# Reading a nanobody interface on a nitrite reductase subunit

A tyrosine on a helix gives this binding site its character: an aromatic ring with a polar hydroxyl, offering a binder both a greasy surface and a hydrogen-bonding partner. It belongs to the small subunit of nitrite reductase (NAD(P)H) from Actinomycetota, or possibly to one domain of it. The enzyme reduces nitrite to ammonium.

The binder is a nanobody, a single antibody domain that reaches its target mainly through three loops, CDR1, CDR2 and CDR3. Structures and outcomes here are all computed, not measured, so real binding may differ.

Target sequence: MTATTPAGTLVAVCSYDDLAPDLGVAALVDGEQIAVFLLADGSLWAVQNLCPFSGAHVISRGITGTRGDTPTIASPVYKQVFSLVSGECMATMDKGPLPGRSPNLATYPVTLDNGQVNICVPDRT

Starting nanobody: EVQLVESGGGLVQPGGSLRLSCAASGRTDDIYNVGWFRQAPGKGRELVASINYLLDKTYYPDSVEGRFTISRDNAKRMVYLQMNSLRAEDTAVYYCAARLRGEYTNGPDYWGQGTQVTVSS

Folding the sequences together gives this model.
């Protein structure tokens, strides 16, 4: 088993067995809620669970999709669409994010190791 | 690292069948998922089947469900795509792709070079 991390700390978030294709799960990591998705192609993605448009921690309950080759997640409240790759908001649905929030989602690199799903959380400074 | 080579493509009439093969070499013990994708000219790549070795599950989109079947033979390090009841819209280059444990799973997959399938009367 030879996992490497970029800049940060690997944190276990769930067992792979907790996941089902195209369904999200929420995990709490150092006070932050993280949405984790397994997609039908076997890929794993992790983004913030907080929706910057609704203010609710609901991204994990959204609907997965694609735009071109890019996997996406749609927030369940107002249907904003985000790239799972970059976190970029790709459709605002004619709304702005709540004051003080980026329209985009934070993203986290993911590893799979001995059936354990981990994310790389940036080191605190 | 893993190398993948597809074979079994060709020309077939509508309603016909083909079986594609994906031969894997290298670090094949680390593979946890194999998918078959297709790409028609001017279109993006579309997943048409996947097999997840850890969950022991297969997936098919509605467009091919009931017509395509993915299977594997671990002793031969092969993954197969059986395609039945082929239609003109199934015409594409078909690729297999693998994901490996121990690497970033939201990073690049390992892809084969593709095999052409043409459904034409």

Both chains are numbered sequentially from their first residue, so nanobody positions do not follow an antibody numbering scheme. The helix tyrosine is the target's Tyr16. In the starting model, CDR1 and CDR2 gather around it, while CDR3 runs beside the target's strand residues Val110 to Leu112. Each mutation below is judged against the current lead, which at first is the starting design.

## CDR3 at Tyr104

Can I order Y104F, in CDR3, without worrying about losing binding?

Result: Yes, predicted binding holds steady, and the current lead stays as it is. The binder's Tyr104 packs against the target's Thr4, Thr5, Pro6, Pro109, Val110 and Thr111. Phe104 keeps all of these except Thr4. Elsewhere, the backbone of the binder's Arg45 loses its hydrogen bond to the target's Asp69. The two side chains differ only by a hydroxyl, so the aromatic ring probably does most of the work here.

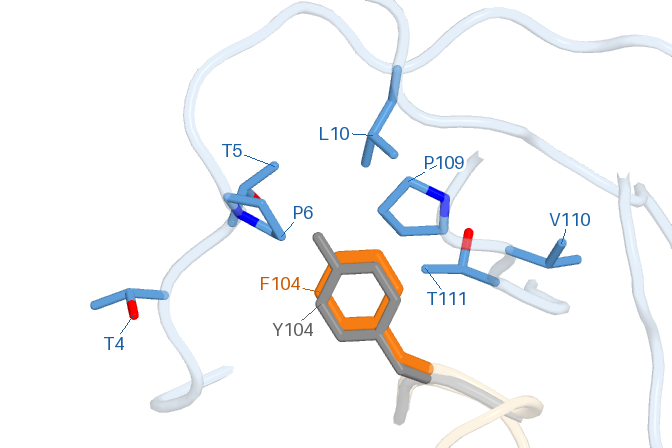
Y104F in close-up, with the old side chain gray, the new one orange and the target's residues, including Pro109, Val110 and Thr111, in blue. Dashes in these pictures mark polar contacts in a single prediction; the description keeps to bonds found in a majority of the models.

## CDR2 beside the helix

Which direction does the affinity for the target move with L54N, in CDR2?

Result: Downward, according to the model, so Leu54 stays. In the current lead, Leu54 packs on the target's Tyr16 and Leu112. The variant's pose is too uncertain to say what Asn54 touches. A plausible reason for the drop is that polar asparagine is a poor substitute for leucine between two largely hydrophobic neighbors.

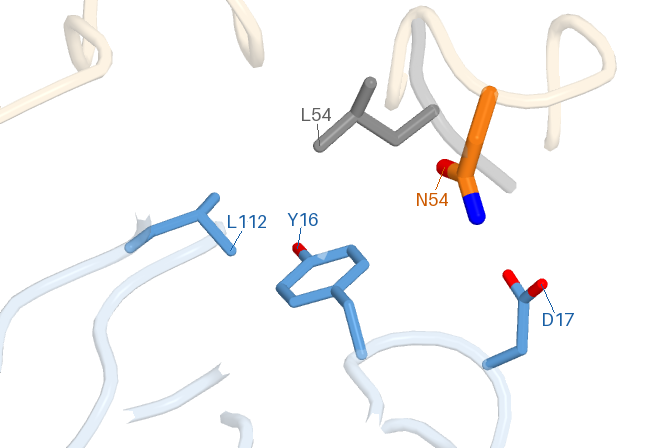
L54N laid onto the earlier design's pose, near the target's Tyr16, Asp17 and Leu112.

Is L55V, one position along in CDR2, likely to make the binder stickier toward the target?

Result: No, it is predicted to be less sticky, and Leu55 is kept. Leu55 also packs on the target's Tyr16. Valine is still hydrophobic but smaller, so it may fill the space beside the ring less well. The model gives no reliable placement for Val55, which leaves that idea untested.

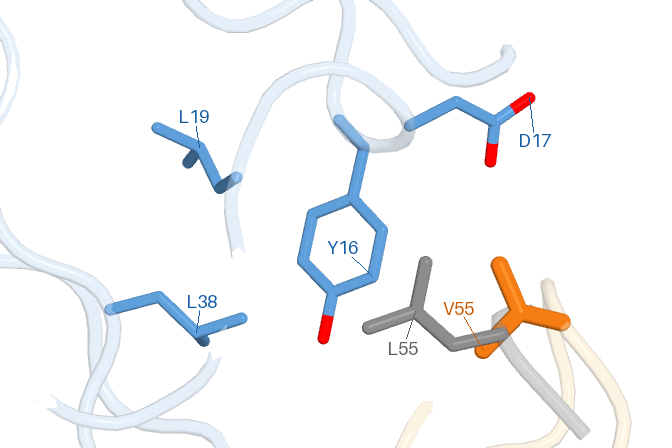
L55V in close-up, with the target's Tyr16, Asp17, Leu19 and Leu38.

Assess whether N52D, also in CDR2, damages binding to the target.

Result: It doesn't; predicted binding improves, and N52D is carried forward into the current lead. Asn52 hydrogen-bonds to the target's Tyr16 and packs on it, and Asp52 does both as well. The contacts therefore don't explain the gain. The mutation adds a negative charge, but how that would help is not visible in the model.

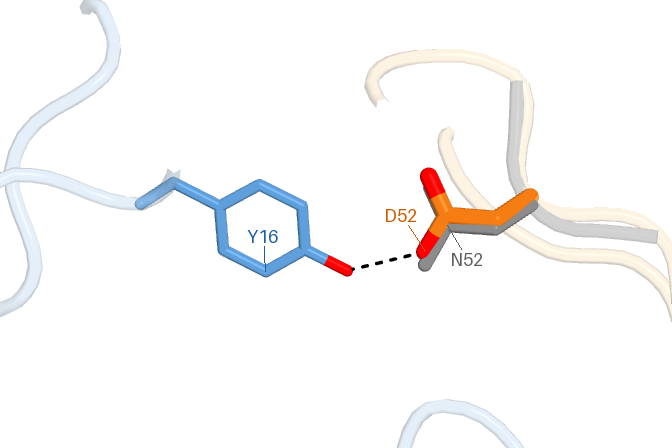
N52D in close-up, beside the target's Tyr16.

## CDR1 at Tyr32

Before I put Y32N, in CDR1, on the order sheet, tell me: does it hurt binding to the target?

Result: Yes, binding is expected to suffer, and Tyr32 stays. Tyr32 packs on the target's Tyr16 and Leu112, and its side chain hydrogen-bonds to the backbone of the target's Gly42. Asn32 instead packs on the target's Asn114 and hydrogen-bonds to its backbone, as the whole pose shifts. The shift brings some new contacts, but the binder's Ser50 and Asp52 lose their hydrogen bonds to the target's Ala40 and Tyr16. Asparagine has no aromatic ring to replace the lost packing, which may be why the pose moves.

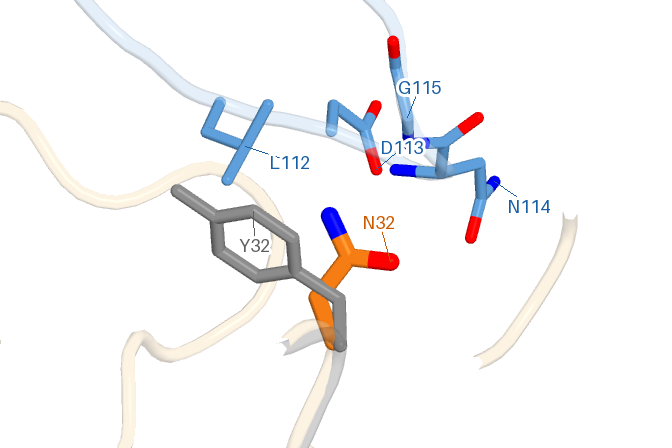
Y32N, with the old binder laid onto the new pose, near the target's Leu112, Asp113, Asn114 and Gly115.

Can Y32D be regarded as beneficial for engagement of the target?

Result: No, it is predicted to be strongly detrimental, and the current lead is unchanged. Asp32 keeps only a marginal contact with the target's Leu112, losing both the packing on Tyr16 and the hydrogen bond to Gly42. The binder's Arg99 also loses its salt bridge with the target's Asp41, though it gains a hydrogen bond to the backbone of Gly42. A small charged side chain probably cannot stand in for a tyrosine in this largely hydrophobic spot.

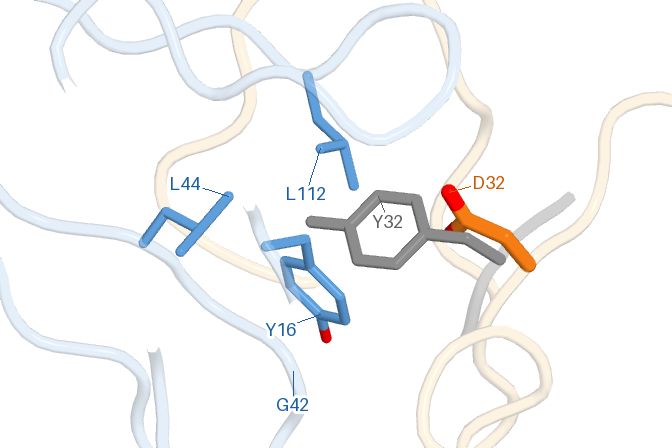
Y32D in close-up, with the target's Tyr16, Gly42, Leu44 and Leu112.

## CDR3 at Arg99 and Tyr104

Can I order R99S, at the start of CDR3, without worrying about losing binding?

Result: Yes, binding is predicted to hold steady, though the current lead keeps its arginine. Arg99 forms a salt bridge with the target's Asp41, hydrogen-bonds to that residue's backbone, and packs on Asp41, Gly42 and Ser43. Ser99 retains only the hydrogen bond. The salt bridge may be worth little overall, perhaps because water also satisfies such exposed charges well.

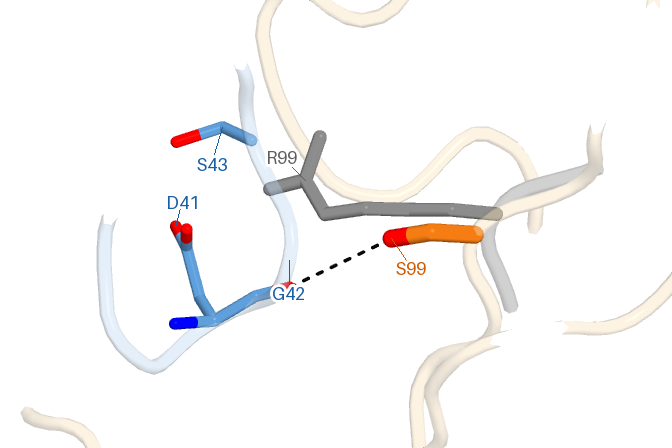
R99S in close-up, with the target's Asp41, Gly42 and Ser43.

Which direction does the affinity for the target move with Y104D?

Result: Downward, the model suggests, so Tyr104 remains. In the current lead, its ring packs on the target's Pro6, Pro109, Val110 and Thr111, whereas Asp104 makes no lasting contact with the target. Phenylalanine was tolerated here and aspartate is not, which fits a position that relies on an aromatic, largely hydrophobic surface.

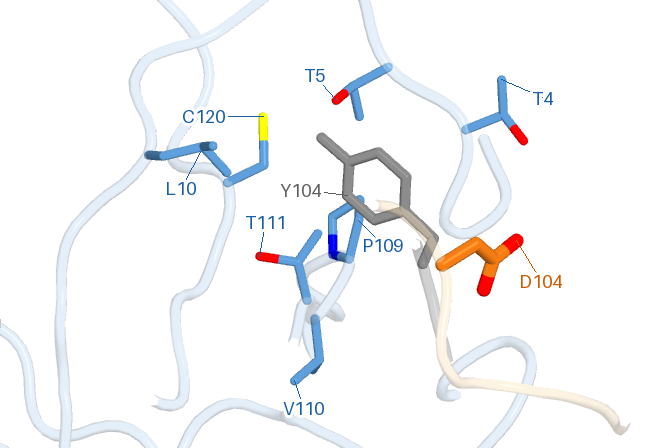
Y104D in close-up, with target residues including Thr5, Pro109, Val110 and Thr111.

## Tyr32 and Asp52, facing Tyr16

Is Y32F, back in CDR1, likely to make the binder stickier toward the target?

Result: No, it is likely less sticky by prediction, and Tyr32 stays. Phe32 still packs on the target's Tyr16 and Leu112, but the hydrogen bond to the backbone of Gly42 is gone. This variant isolates the hydroxyl: the ring alone does not appear to be enough at position 32, unlike at position 104.

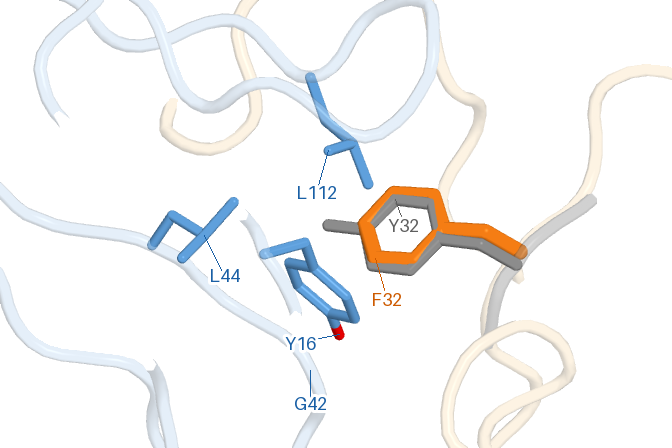
Y32F in close-up, with the target's Tyr16, Gly42, Leu44 and Leu112.

Assess whether D52G, in CDR2, damages binding to the target.

Result: It does; predicted binding falls by a wide margin, and Asp52 is kept. Asp52 hydrogen-bonds to the target's Tyr16 and packs on it. Glycine has no side chain to do either, which likely accounts for much of the loss, although the variant's own pose is too uncertain to confirm it.

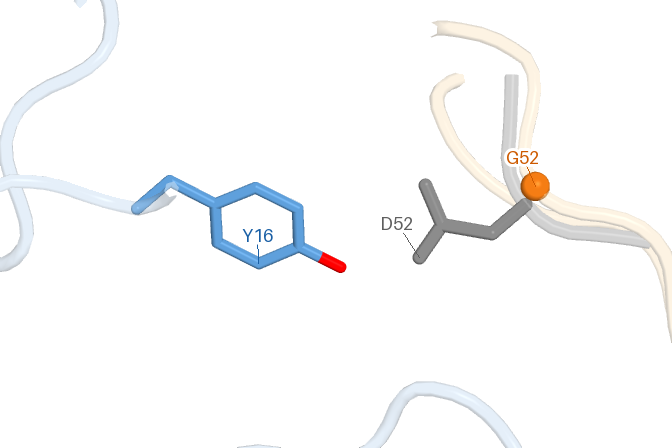
D52G laid onto the earlier design's pose, beside the target's Tyr16.

## CDR3 from Arg101 to Asp109

Before I put R101E on the order sheet, tell me: does it hurt binding to the target?

Result: No, it is predicted to help, and R101E joins N52D in the current lead. Arg101 packs on the target's Leu112. Glu101 keeps that contact, and its side chain adds hydrogen bonds to the backbone of the target's Asn114 and Gly115. Those added bonds are the likeliest source of the gain.

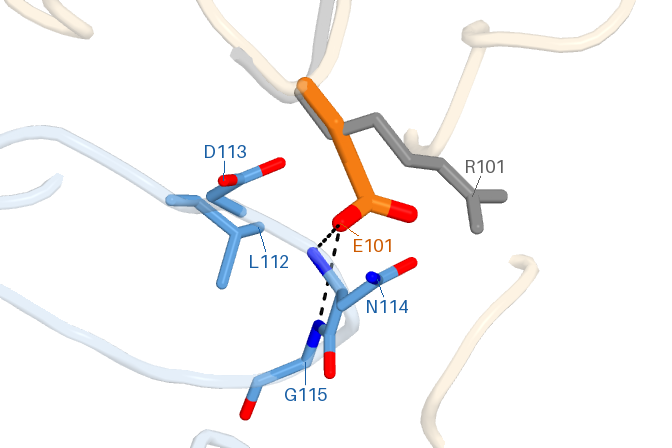
R101E in close-up, with the target's Leu112, Asp113, Asn114 and Gly115.

Can D109G, near the end of CDR3, be regarded as beneficial for engagement of the target?

Result: Yes, it is predicted to be beneficial, and it too is carried forward. Neither Asp109 nor Gly109 makes a steady contact with the target. Elsewhere, the side chain of the binder's Thr105 gains a hydrogen bond to the backbone of the target's Val110, while Arg99 stops packing on Asp41. These small changes do not clearly explain the improvement.

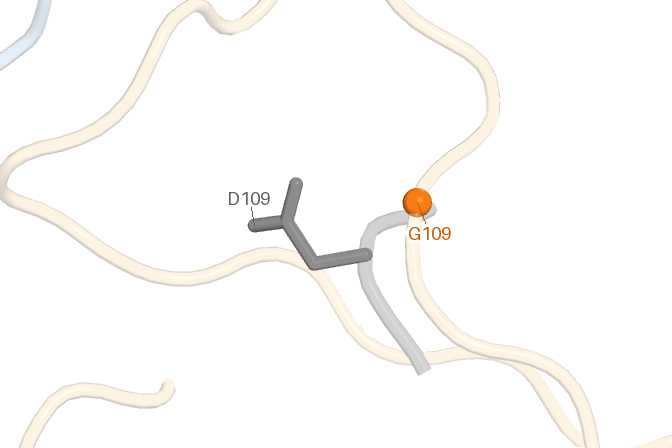
D109G in close-up, with no target residue close enough to be drawn.

Can I order G102R without worrying about losing binding?

Result: Yes, predicted binding should hold steady, but the current lead keeps Gly102. The backbone of residue 102 hydrogen-bonds with the backbone of the target's Leu112 in both versions. Arg102 adds a salt bridge with the target's Asp113, apparently without much net benefit, as can happen when charges are exposed to water.

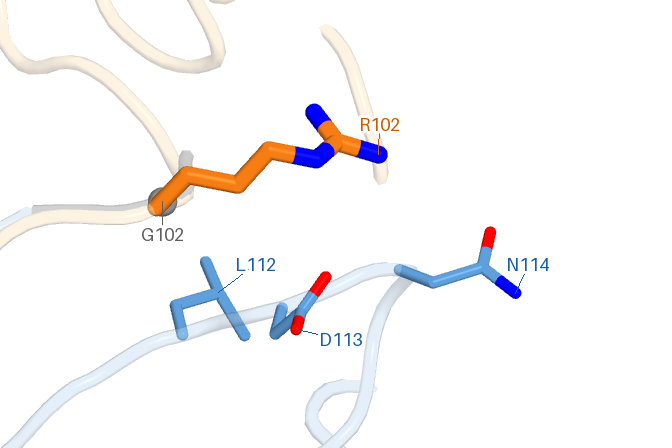
G102R in close-up, with the target's Leu112, Asp113 and Asn114.

Which direction does the affinity for the target move with N106Y?

Result: Nowhere, by prediction; it stays put, and Asn106 is retained. Asn106 packs on the target's Trp45. Tyr106 does too and also reaches Pro109, while the binder's Tyr104 picks up contact with the target's Leu10. The contacts do not show why this extra packing brings no gain.

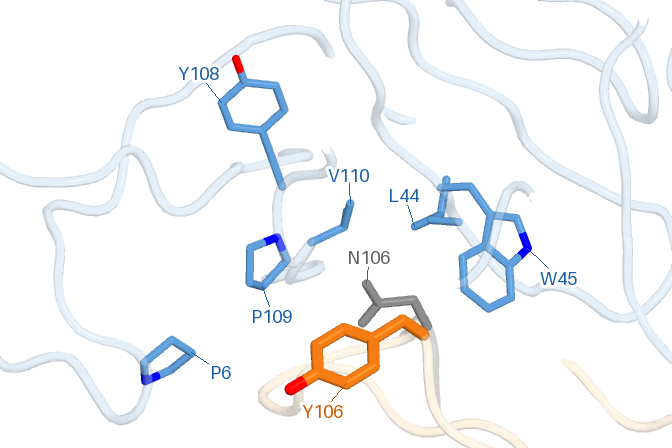
N106Y in close-up, with target residues including Trp45, Pro109 and Val110.

Is T105V likely to make the binder stickier toward the target?

Result: Yes, likely stickier in the model's estimate, and T105V enters the current lead. Thr105 packs on the target's Leu44 and hydrogen-bonds to Val110 through both backbone and side chain. Val105 gives up the side-chain bond, but its backbone now pairs with both Leu44 and Val110, and it packs on Leu44, Val110, Thr111 and Leu112. The binder's Asn106 also gains a hydrogen bond to the backbone of Val110. A hydrophobic side chain probably suits these mostly hydrophobic neighbors better.

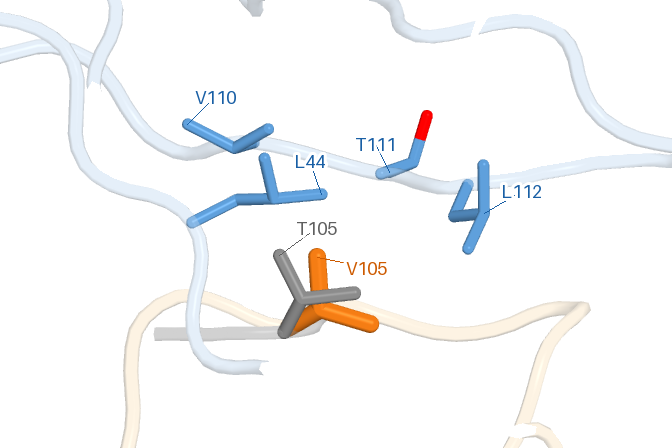
T105V in close-up, with the target's Leu44, Val110, Thr111 and Leu112.

## The overall best design

The best design carries N52D + R101E + D109G + T105V. It is predicted to bind far better than the starting nanobody, and its modelled interface is confident.

Final nanobody: EVQLVESGGGLVQPGGSLRLSCAASGRTDDIYNVGWFRQAPGKGRELVASIDYLLDKTYYPDSVEGRFTISRDNAKRMVYLQMNSLRAEDTAVYYCAARLEGEYVNGPGYWGQGTQVTVSS

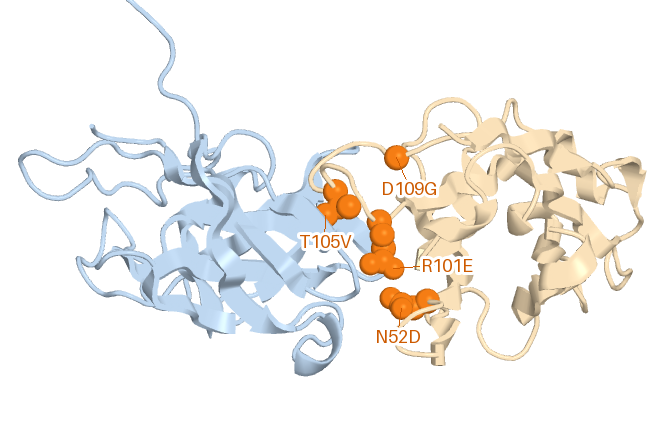
The whole final complex, with the target pale blue, the binder pale orange and the side chains that differ from the start shown as orange spheres.

## What this target wants from a binder

Around the target's Tyr16, the predictions favor a full tyrosine at binder position 32, since losing the hydroxyl, the ring or both is costly. They favor leucine at 54 and 55, though only one replacement was tried at each. Position 52 needs a side chain that can hydrogen-bond to Tyr16: aspartate is preferred to asparagine, and glycine is best avoided.

Along the target's Val110 to Gly115, the predictions favor a hydrophobic valine at 105, an aromatic ring at 104 with or without its hydroxyl, and glutamate at 101, where it can reach the backbone of Asn114 and Gly115. Aspartate should be kept away from 32 and 104, where it gives up packing. Glycine at 109 is favored too, for reasons the contacts leave open.

Other positions look more forgiving. Arg99 can become serine, Gly102 arginine and Asn106 tyrosine with little predicted change. The broader lesson is that an added salt bridge or a larger side chain does not guarantee a gain here; matching the polarity and size of the target's surface appears to matter more.